The target is an HNH domain-containing protein from a Flavobacteriaceae bacterium.

Target sequence: MIPICVNIGCTRKATKSGKHKFRPVCWKCHQASYGARPLEEGVTFAKKKYCENIDSRLGYKCTAHIPYSGALELDHIDGNQVNNKLNNIQTLCKVCHSYKSHKNEDYKKGRL

Starting minibinder sequence: SLKNMSSDELFYAIMDIAPQLSPEVMDEFMEIYQDYADTDDPEDFFMRLGRLAEKYGSYVVMEFALSLMQ

The two are predicted to dock like this:
Amino acid sequence: MIPICVNIGCTRKATKSGKHKFRPVCWKCHQASYGARPLEEGVTFAKKKYCENIDSRLGYKCTAHIPYSGALELDHIDGNQVNNKLNNIQTLCKVCHSYKSHKNEDYKKGRL
Amino acid sequence: SLKNMSSDELFYAIMDIAPQLSPEVMDEFMEIYQDYADTDDPEDFFMRLGRLAEKYGSYVVMEFALSLMQ
Repeated sequence: MIPICVNIGCTRKATKSGKHKFRPVCWKCHQASYGARPLEEGVTFAKKKYCENIDSRLGYKCTAHIPYSGALELDHIDGNQVNNKLNNIQTLCKVCHSYKSHKNEDYKKGRL
Repeated sequence: SLKNMSSDELFYAIMDIAPQLSPEVMDEFMEIYQDYADTDDPEDFFMRLGRLAEKYGSYVVMEFALSLMQ
């Protein structure tokens, strides 16, 4: 089953990124994230404008400078890409996202 | 060529042309993409893109499909 886009108020299906892998957002919200389309009425981005690891949730505090929104990625906290509940979604810069994925072994087949 | 592309690479290629396509065409295109990501069936993928291009008279979809056949 394809999960629903994580953006608040969005009812579109998230898009696949592989056989059992899903992006957190639908294609329209993806386009909106860099200004190619407006967000649909009533939709709000779930992606924060900062790396949430500034609170040291990964065991160190993020100090990265975030020069633009493309440096931030949505991450499934438990590594389950079909779980798009907002409490399972966090925003991490690319460095912290890479470390979190490595630390949690999110690449393992049974957890995708 | 399609065989040398990951699902992510294909997704980004589709997003590059998406501003030139109507939401209707894009919704059908994304169904074709998502089915291909499940089945890894390039013959079905190209057949359905051809039909999509014909259905809407879409030069953009046709050229995209041809560019991947290289």

All structures and effects described here are computed, and none has been measured in an experiment.

## Trial 1

Binder S7 grazes target S17 and G18, Q34 packs against target K16 and hydrogen-bonds to its backbone, and D16 and E31 have no steady partners. What happens with the mutations S7->T, D16->G, E31->D and Q34->N?

Prediction: Binding improves greatly, and this variant becomes the incumbent, the best design so far. T7 packs on target S17, D31 forms a salt bridge with target K13, and N34 keeps the K16 contacts while adding target I2. G16 makes no steady contact, but the unchanged P23 now rests on target W27. The added packing and charge pairing probably help, though no mutation is isolated.

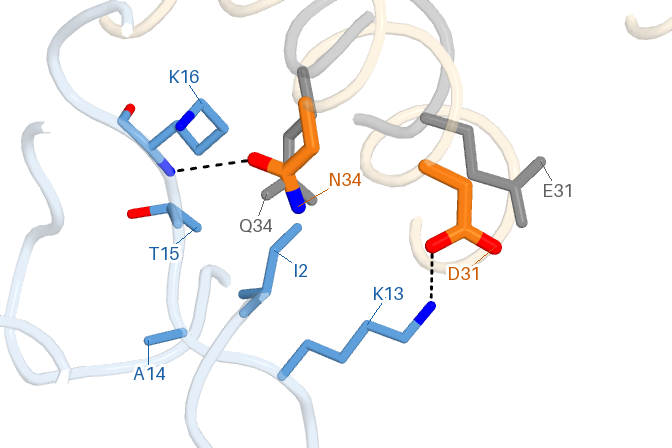
Q34->N and E31->D near target I2 and K13 to K16, with old side chains gray, new ones orange and target residues blue. The close-ups each come from a single predicted structure, whose polar contacts are dashed; the text goes by what most predictions agree on, which may be fewer bonds.

## Trial 2

Binder D8 pairs with target R23, and D27 pairs with target R12 while hydrogen-bonding to target W27. M15 lies on target W27, H30 and Q31, and D40 skims target K19. How do D8->E, M15->Y, D27->I and D40->Q fare?

Prediction: They greatly impair binding, and no reliable pose emerges. Isoleucine can supply neither of D27's polar bonds, which may contribute.

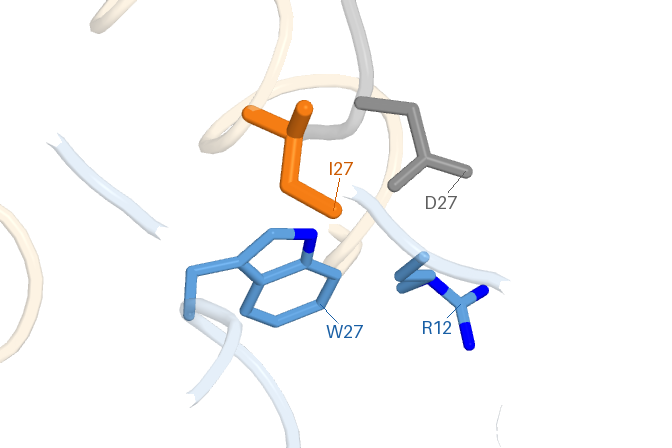
D27->I beside target R12 and W27, overlaid on the incumbent's pose.

## Trial 3

Binder P23 rests on target W27 and R37, while F29 and P42 have no lasting target contact. What follows from P23->D, F29->L and P42->A?

Prediction: Binding is about unchanged, so the incumbent stays. D23 forms salt bridges with target R12, K28 and R37, but binder L21 loses its backbone hydrogen bond to R37. The gains and losses may cancel.

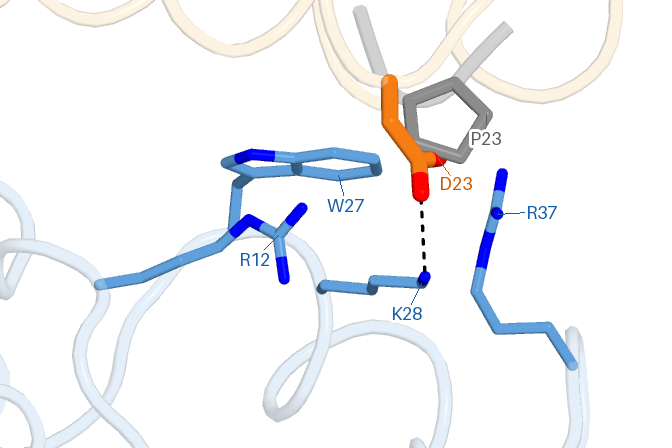
P23->D among target R12, W27, K28 and R37.

## Trial 4

Binder F11 packs against target T15, R23 and H30, S22 brushes target R37, and N34 meets target I2 and K16. What do F11->M, S22->M and N34->K do?

Prediction: Binding is sharply impaired, leaving the binder's placement uncertain. Methionine lacks the flat ring of F11, and the new lysine may be repelled by target K16.

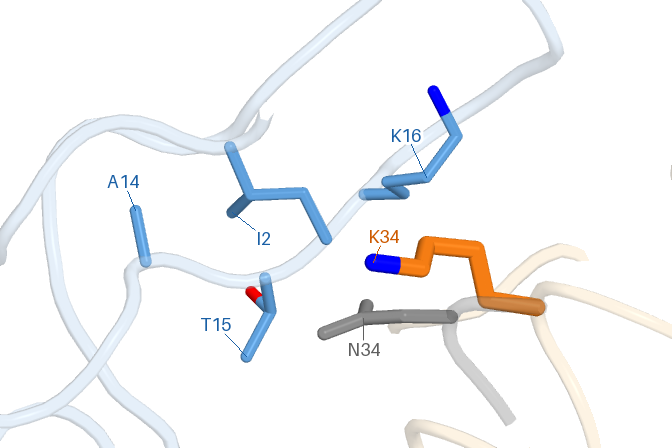
N34->K near target I2 and K16, overlaid on the incumbent's pose.

## Trial 5

Binder M15 and D27 both touch target W27, with D27 also pairing with target R12 and D38 with target K16. What is the effect of M15->F, D27->Q and D38->E?

Prediction: The set severely impairs binding, and the binder docks differently. Q27 now packs on target Y60 and hydrogen-bonds to the backbone of target K61, while F15 and E38 have no steady partners. These new contacts apparently cannot replace the original ones.

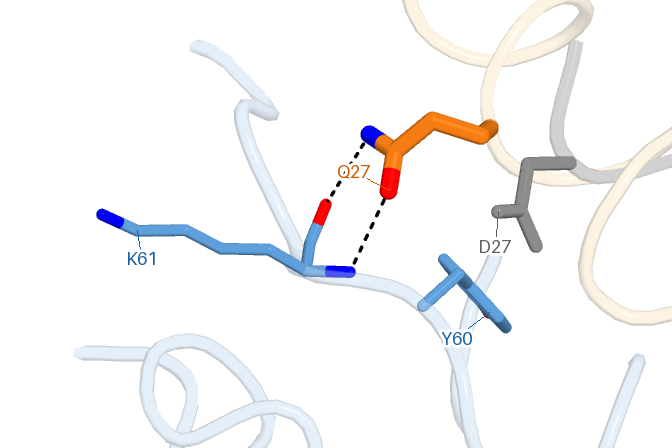
D27->Q near target Y60 and K61, with the old binder overlaid on the new pose.

## Trial 6

Binder Y33 and A37 pack on target K16, and Y33 hydrogen-bonds to its backbone. F11 covers target T15, R23 and H30, and D27 engages target R12 and W27. How does binding respond to F11->M, D27->E, Y33->F and A37->L?

Prediction: It is heavily impaired, with no dependable docking. Phenylalanine lacks tyrosine's hydroxyl, and glutamate, although still acidic, may reach too far for D27's partners.

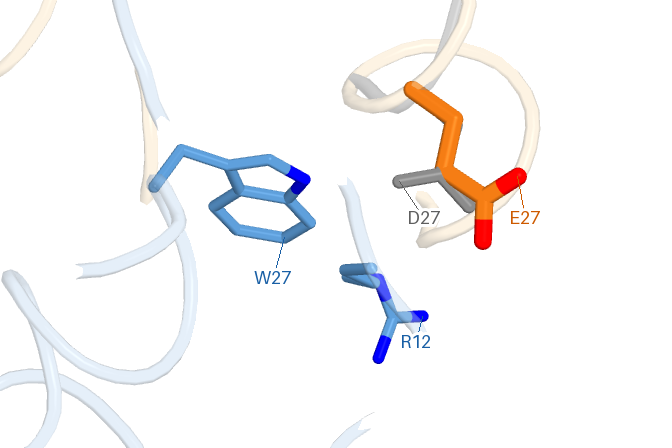
D27->E beside target R12 and W27, overlaid on the incumbent's pose.

## Trial 7

Binder Y12 lightly touches target R23 and H30, as S22 does target R37. N34 and A37 sit against target K16. What comes of Y12->F, S22->W, N34->H and A37->L?

Prediction: A large impairment of binding follows, and the complex cannot be modelled with confidence. Larger side chains at 22, 34 and 37 may crowd the target's loops.

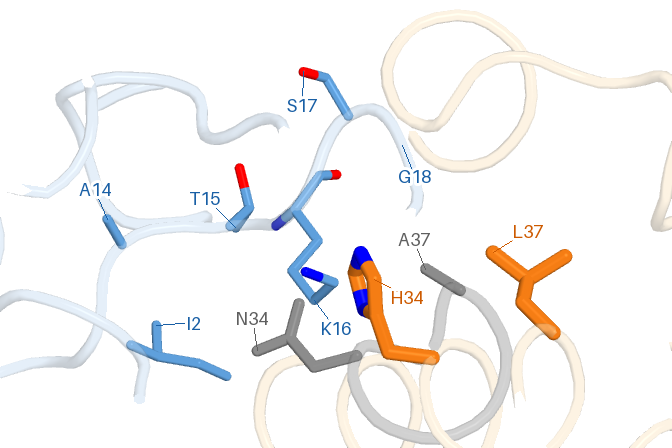
N34->H and A37->L near target I2 and A14 to G18, overlaid on the incumbent's pose.

## Trial 8

Binder D8 pairs with target R23, P19 skims target Q31, A36 and R37, M26 packs on target W27, and Y33 bonds to the backbone of target K16. Where do D8->E, P19->K, M26->W and Y33->F lead?

Prediction: They impair binding badly, and the pose is unresolved. Possible causes include the missing hydroxyl at 33 and an oversized ring at 26.

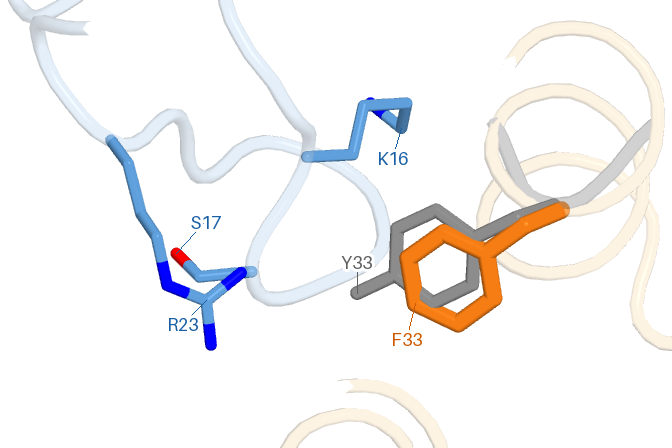
Y33->F near target K16, S17 and R23, overlaid on the incumbent's pose.

## Trial 9

Binder P23, M26 and D27 all contact target W27, and D27 also pairs with target R12. What if they change through P23->V, M26->Q and D27->A?

Prediction: Binding is greatly impaired, with no convincing arrangement of the chains. Glutamine makes a more polar neighbour for the tryptophan and alanine removes the acid, so both packing and bonding probably suffer.

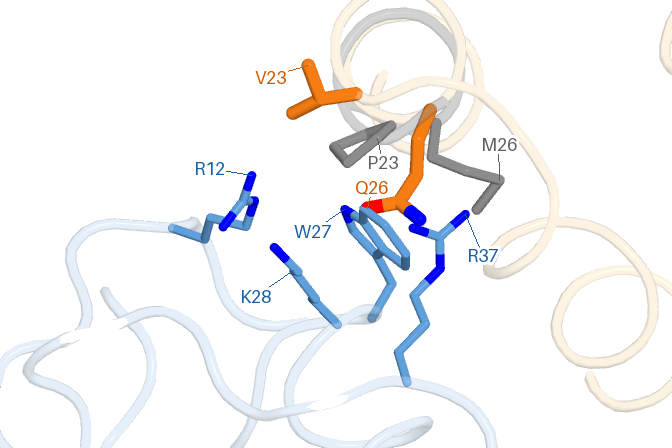
P23->V and M26->Q near target R12, W27, K28 and R37, overlaid on the incumbent's pose.

## Trial 10

Binder M15 packs on target W27, H30 and Q31, and L21's backbone bonds to target R37. A37 and D38 meet target K16. What results from M15->Q, L21->K, A37->K and D38->K?

Prediction: The mutations strongly impair binding, and no trustworthy pose is found. Lysines probably suit this positively charged surface poorly, especially where one replaces the acid paired with K16.

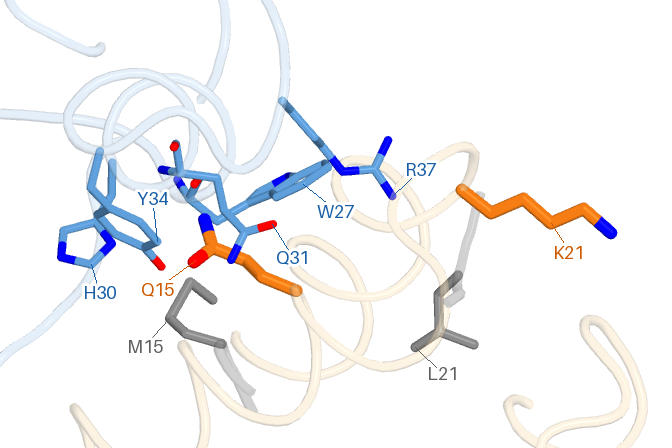
M15->Q and L21->K near target W27, H30, Q31, Y34 and R37, overlaid on the incumbent's pose.

## Trial 11

Binder D27 and D31 pair with target R12 and K13, respectively. Y12 grazes target R23 and H30, and L21 bonds through its backbone to target R37. How do Y12->W, L21->F, D27->W and D31->E work out?

Prediction: Binding suffers a major impairment, and the docking is uncertain. A bulky, neutral tryptophan at 27 cannot preserve the salt bridge and may not fit.

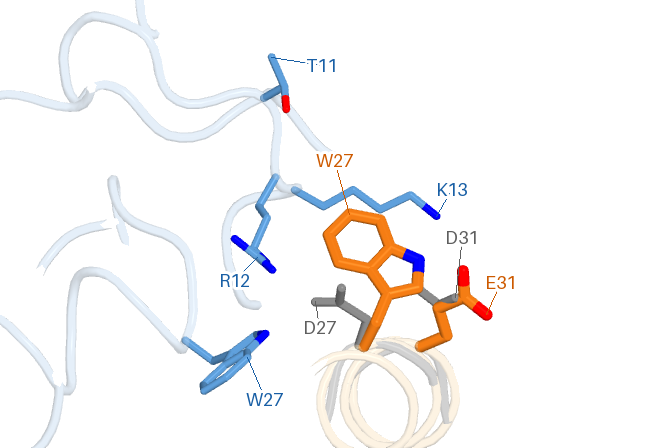
D27->W and D31->E near target T11, R12, K13 and W27, overlaid on the incumbent's pose.

## Trial 12

Binder Y12 lies at the fringe of target R23 and H30, A18's backbone bonds to target R37, and D27 holds target R12 and W27. What do Y12->H, A18->Y and D27->Y bring?

Prediction: They markedly impair binding, without a settled pose. Tyrosine can hydrogen-bond but lacks aspartate's charge, and a ring at 18 might obstruct the backbone's approach to R37.

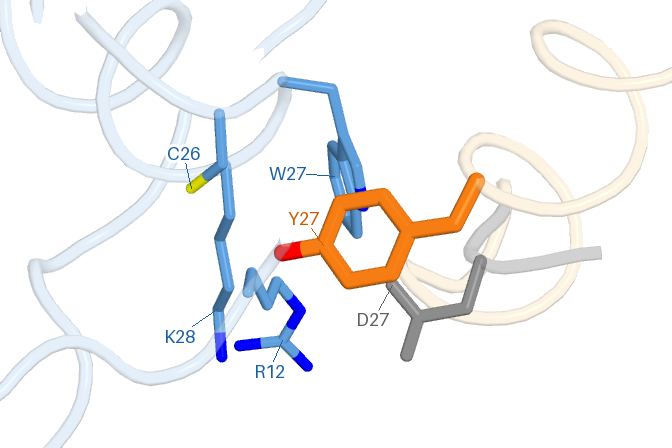
D27->Y near target R12, C26, W27 and K28, overlaid on the incumbent's pose.

## Trial 13

Binder P23, M26 and D27 gather around target W27, while P19 brushes target Q31, A36 and R37. What happens after P19->I, P23->Y, M26->N and D27->Y?

Prediction: Binding is severely impaired, and no placement is credible. Rebuilding the tryptophan's surroundings while giving up the salt bridge to target R12 is a plausible cause.

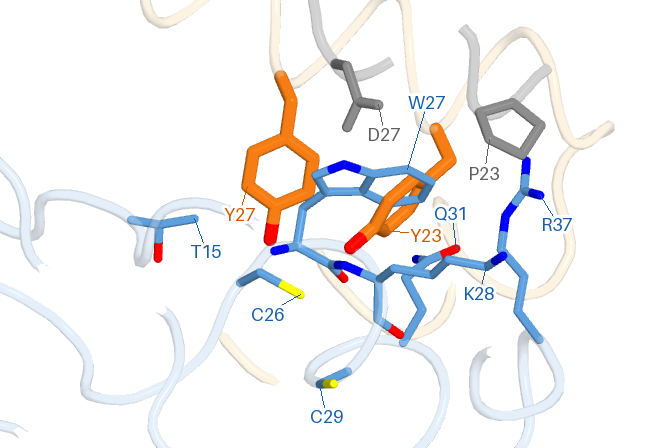
D27->Y and P23->Y near target W27, K28 and R37, overlaid on the incumbent's pose.

## Trial 14

Binder D8 and D27 pair with target R23 and R12, and Y33 packs and bonds at target K16. How do D8->E, D27->E and Y33->D affect binding?

Prediction: They impair it greatly, leaving the pose in doubt. Negative charge alone seems insufficient: the longer acids may be misaligned, and aspartate lacks tyrosine's reach and packing surface.

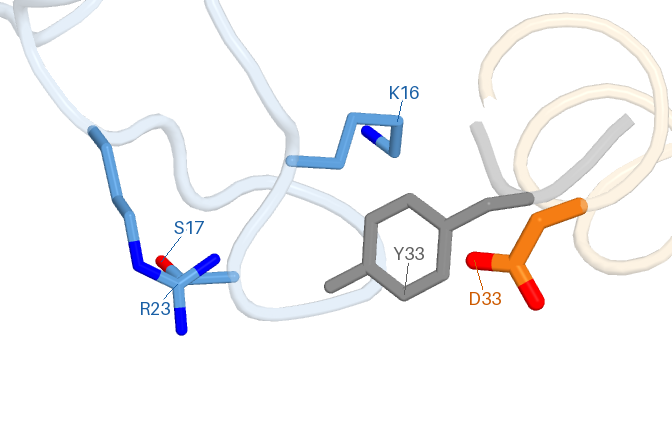
Y33->D near target K16, S17 and R23, overlaid on the incumbent's pose.

## Trial 15

Binder P23 packs on target W27 and R37, D31 pairs with target K13, and V61 has no steady target contact. What is the result of P23->D, D31->E and V61->I?

Prediction: Binding improves, and this variant becomes the incumbent. D23 forms salt bridges with target K28 and R37, despite the like charge of target E40 nearby. E31 keeps the K13 bridge, and I61 makes no steady contact. Binder L21 retains the bond to R37 that it lost in trial 3, which may explain the difference, though the accompanying mutations differ too.

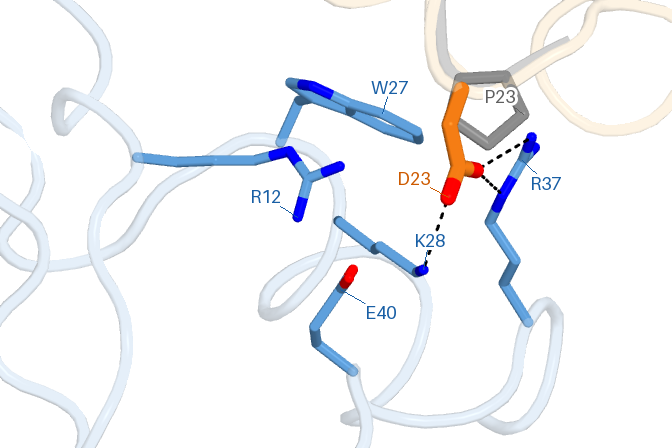
P23->D among target R12, W27, K28, R37 and E40.

## Trial 16

Binder F11 packs on target T15, R23 and H30, M30 on target T15 and W27, and N34 on target I2 and K16. What follows from F11->T, M30->Y and N34->Q?

Prediction: Binding is greatly impaired. T11 only grazes target K16, R23 and H30, while Y30 keeps the partners of M30. Q34 loses I2, and its hydrogen bond moves from the backbone of target K16 to that of A14. Lost packing, particularly at 11, is a likely reason.

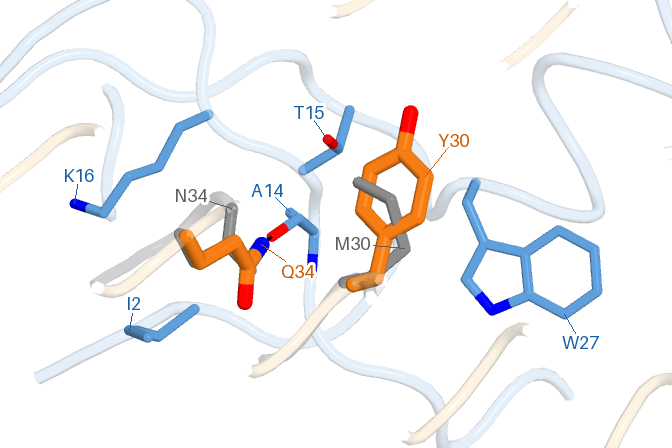
N34->Q and M30->Y near target I2, A14, T15, K16 and W27.

## Trial 17

Binder L21 bonds through its backbone to target R37, M26 and D27 contact target W27, and N34 meets target I2 and K16. How do L21->I, M26->Q, D27->S and N34->S fare?

Prediction: The combination sharply impairs binding and yields no reliable complex. Serine may be too short at either position, and at 27 it forfeits the charge pairing with target R12.

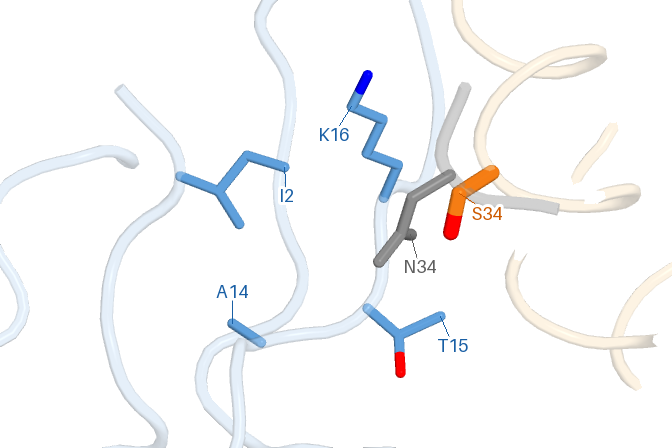
N34->S near target I2, A14, T15 and K16.

## Trial 18

Binder D8 and E31 pair with target R23 and K13, while Y12 skims target R23 and H30, and S22 target R37. What do D8->A, Y12->F, S22->M and E31->I do?

Prediction: Binding is heavily impaired, and the binder finds no clear position. Removing the acidic partners of R23 and K13 is the most apparent explanation.

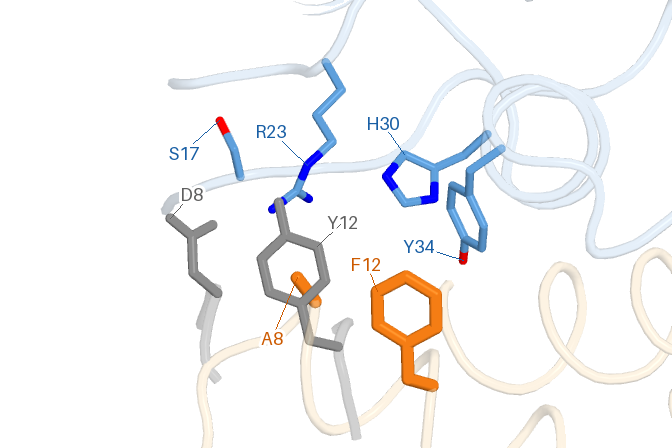
D8->A and Y12->F near target S17, R23, H30 and Y34, overlaid on the incumbent's pose.

## What the target wants

The best design is that of trial 15, which has a confidently modelled interface and is predicted to bind far better than the start. It carries S7->T, D16->G, P23->D, Q34->N and V61->I, with position 31 back at glutamate.

Final sequence: SLKNMSTDELFYAIMGIAPQLSDEVMDEFMEIYNDYADTDDPEDFFMRLGRLAEKYGSYVIMEFALSLMQ

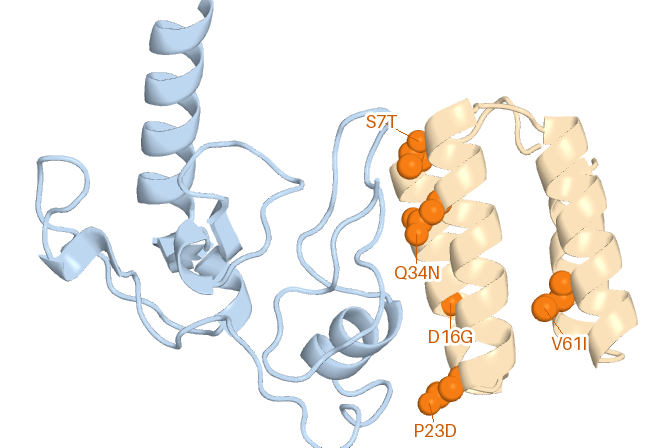
The final complex, with the target pale blue, the binder pale orange and side chains that differ from the start as orange spheres.

Because mutations always came in groups, the preferences of single positions are inferences. The predictions favor acids facing the target's basic residues: binder D8 at R23, D23 at K28 and R37, D27 at R12, E31 or D31 at K13, and D38 at K16. Every variant that replaces D27, even with glutamate, is predicted to bind far worse.

They also favor hydrophobic packing, with binder F11 on target T15, R23 and H30, and methionines at 15, 26 and 30 around target W27. Binder Y33 and N34 supply hydrogen bonds to the backbone of target K16, with a small A37 alongside, and the backbones of binder A18 and L21 hold target R37.

The predictions argue against adding lysines near this basic surface, removing the paired acids, giving up the ring at 11 or the hydroxyl at 33, and crowding bulky side chains around target W27 or K16.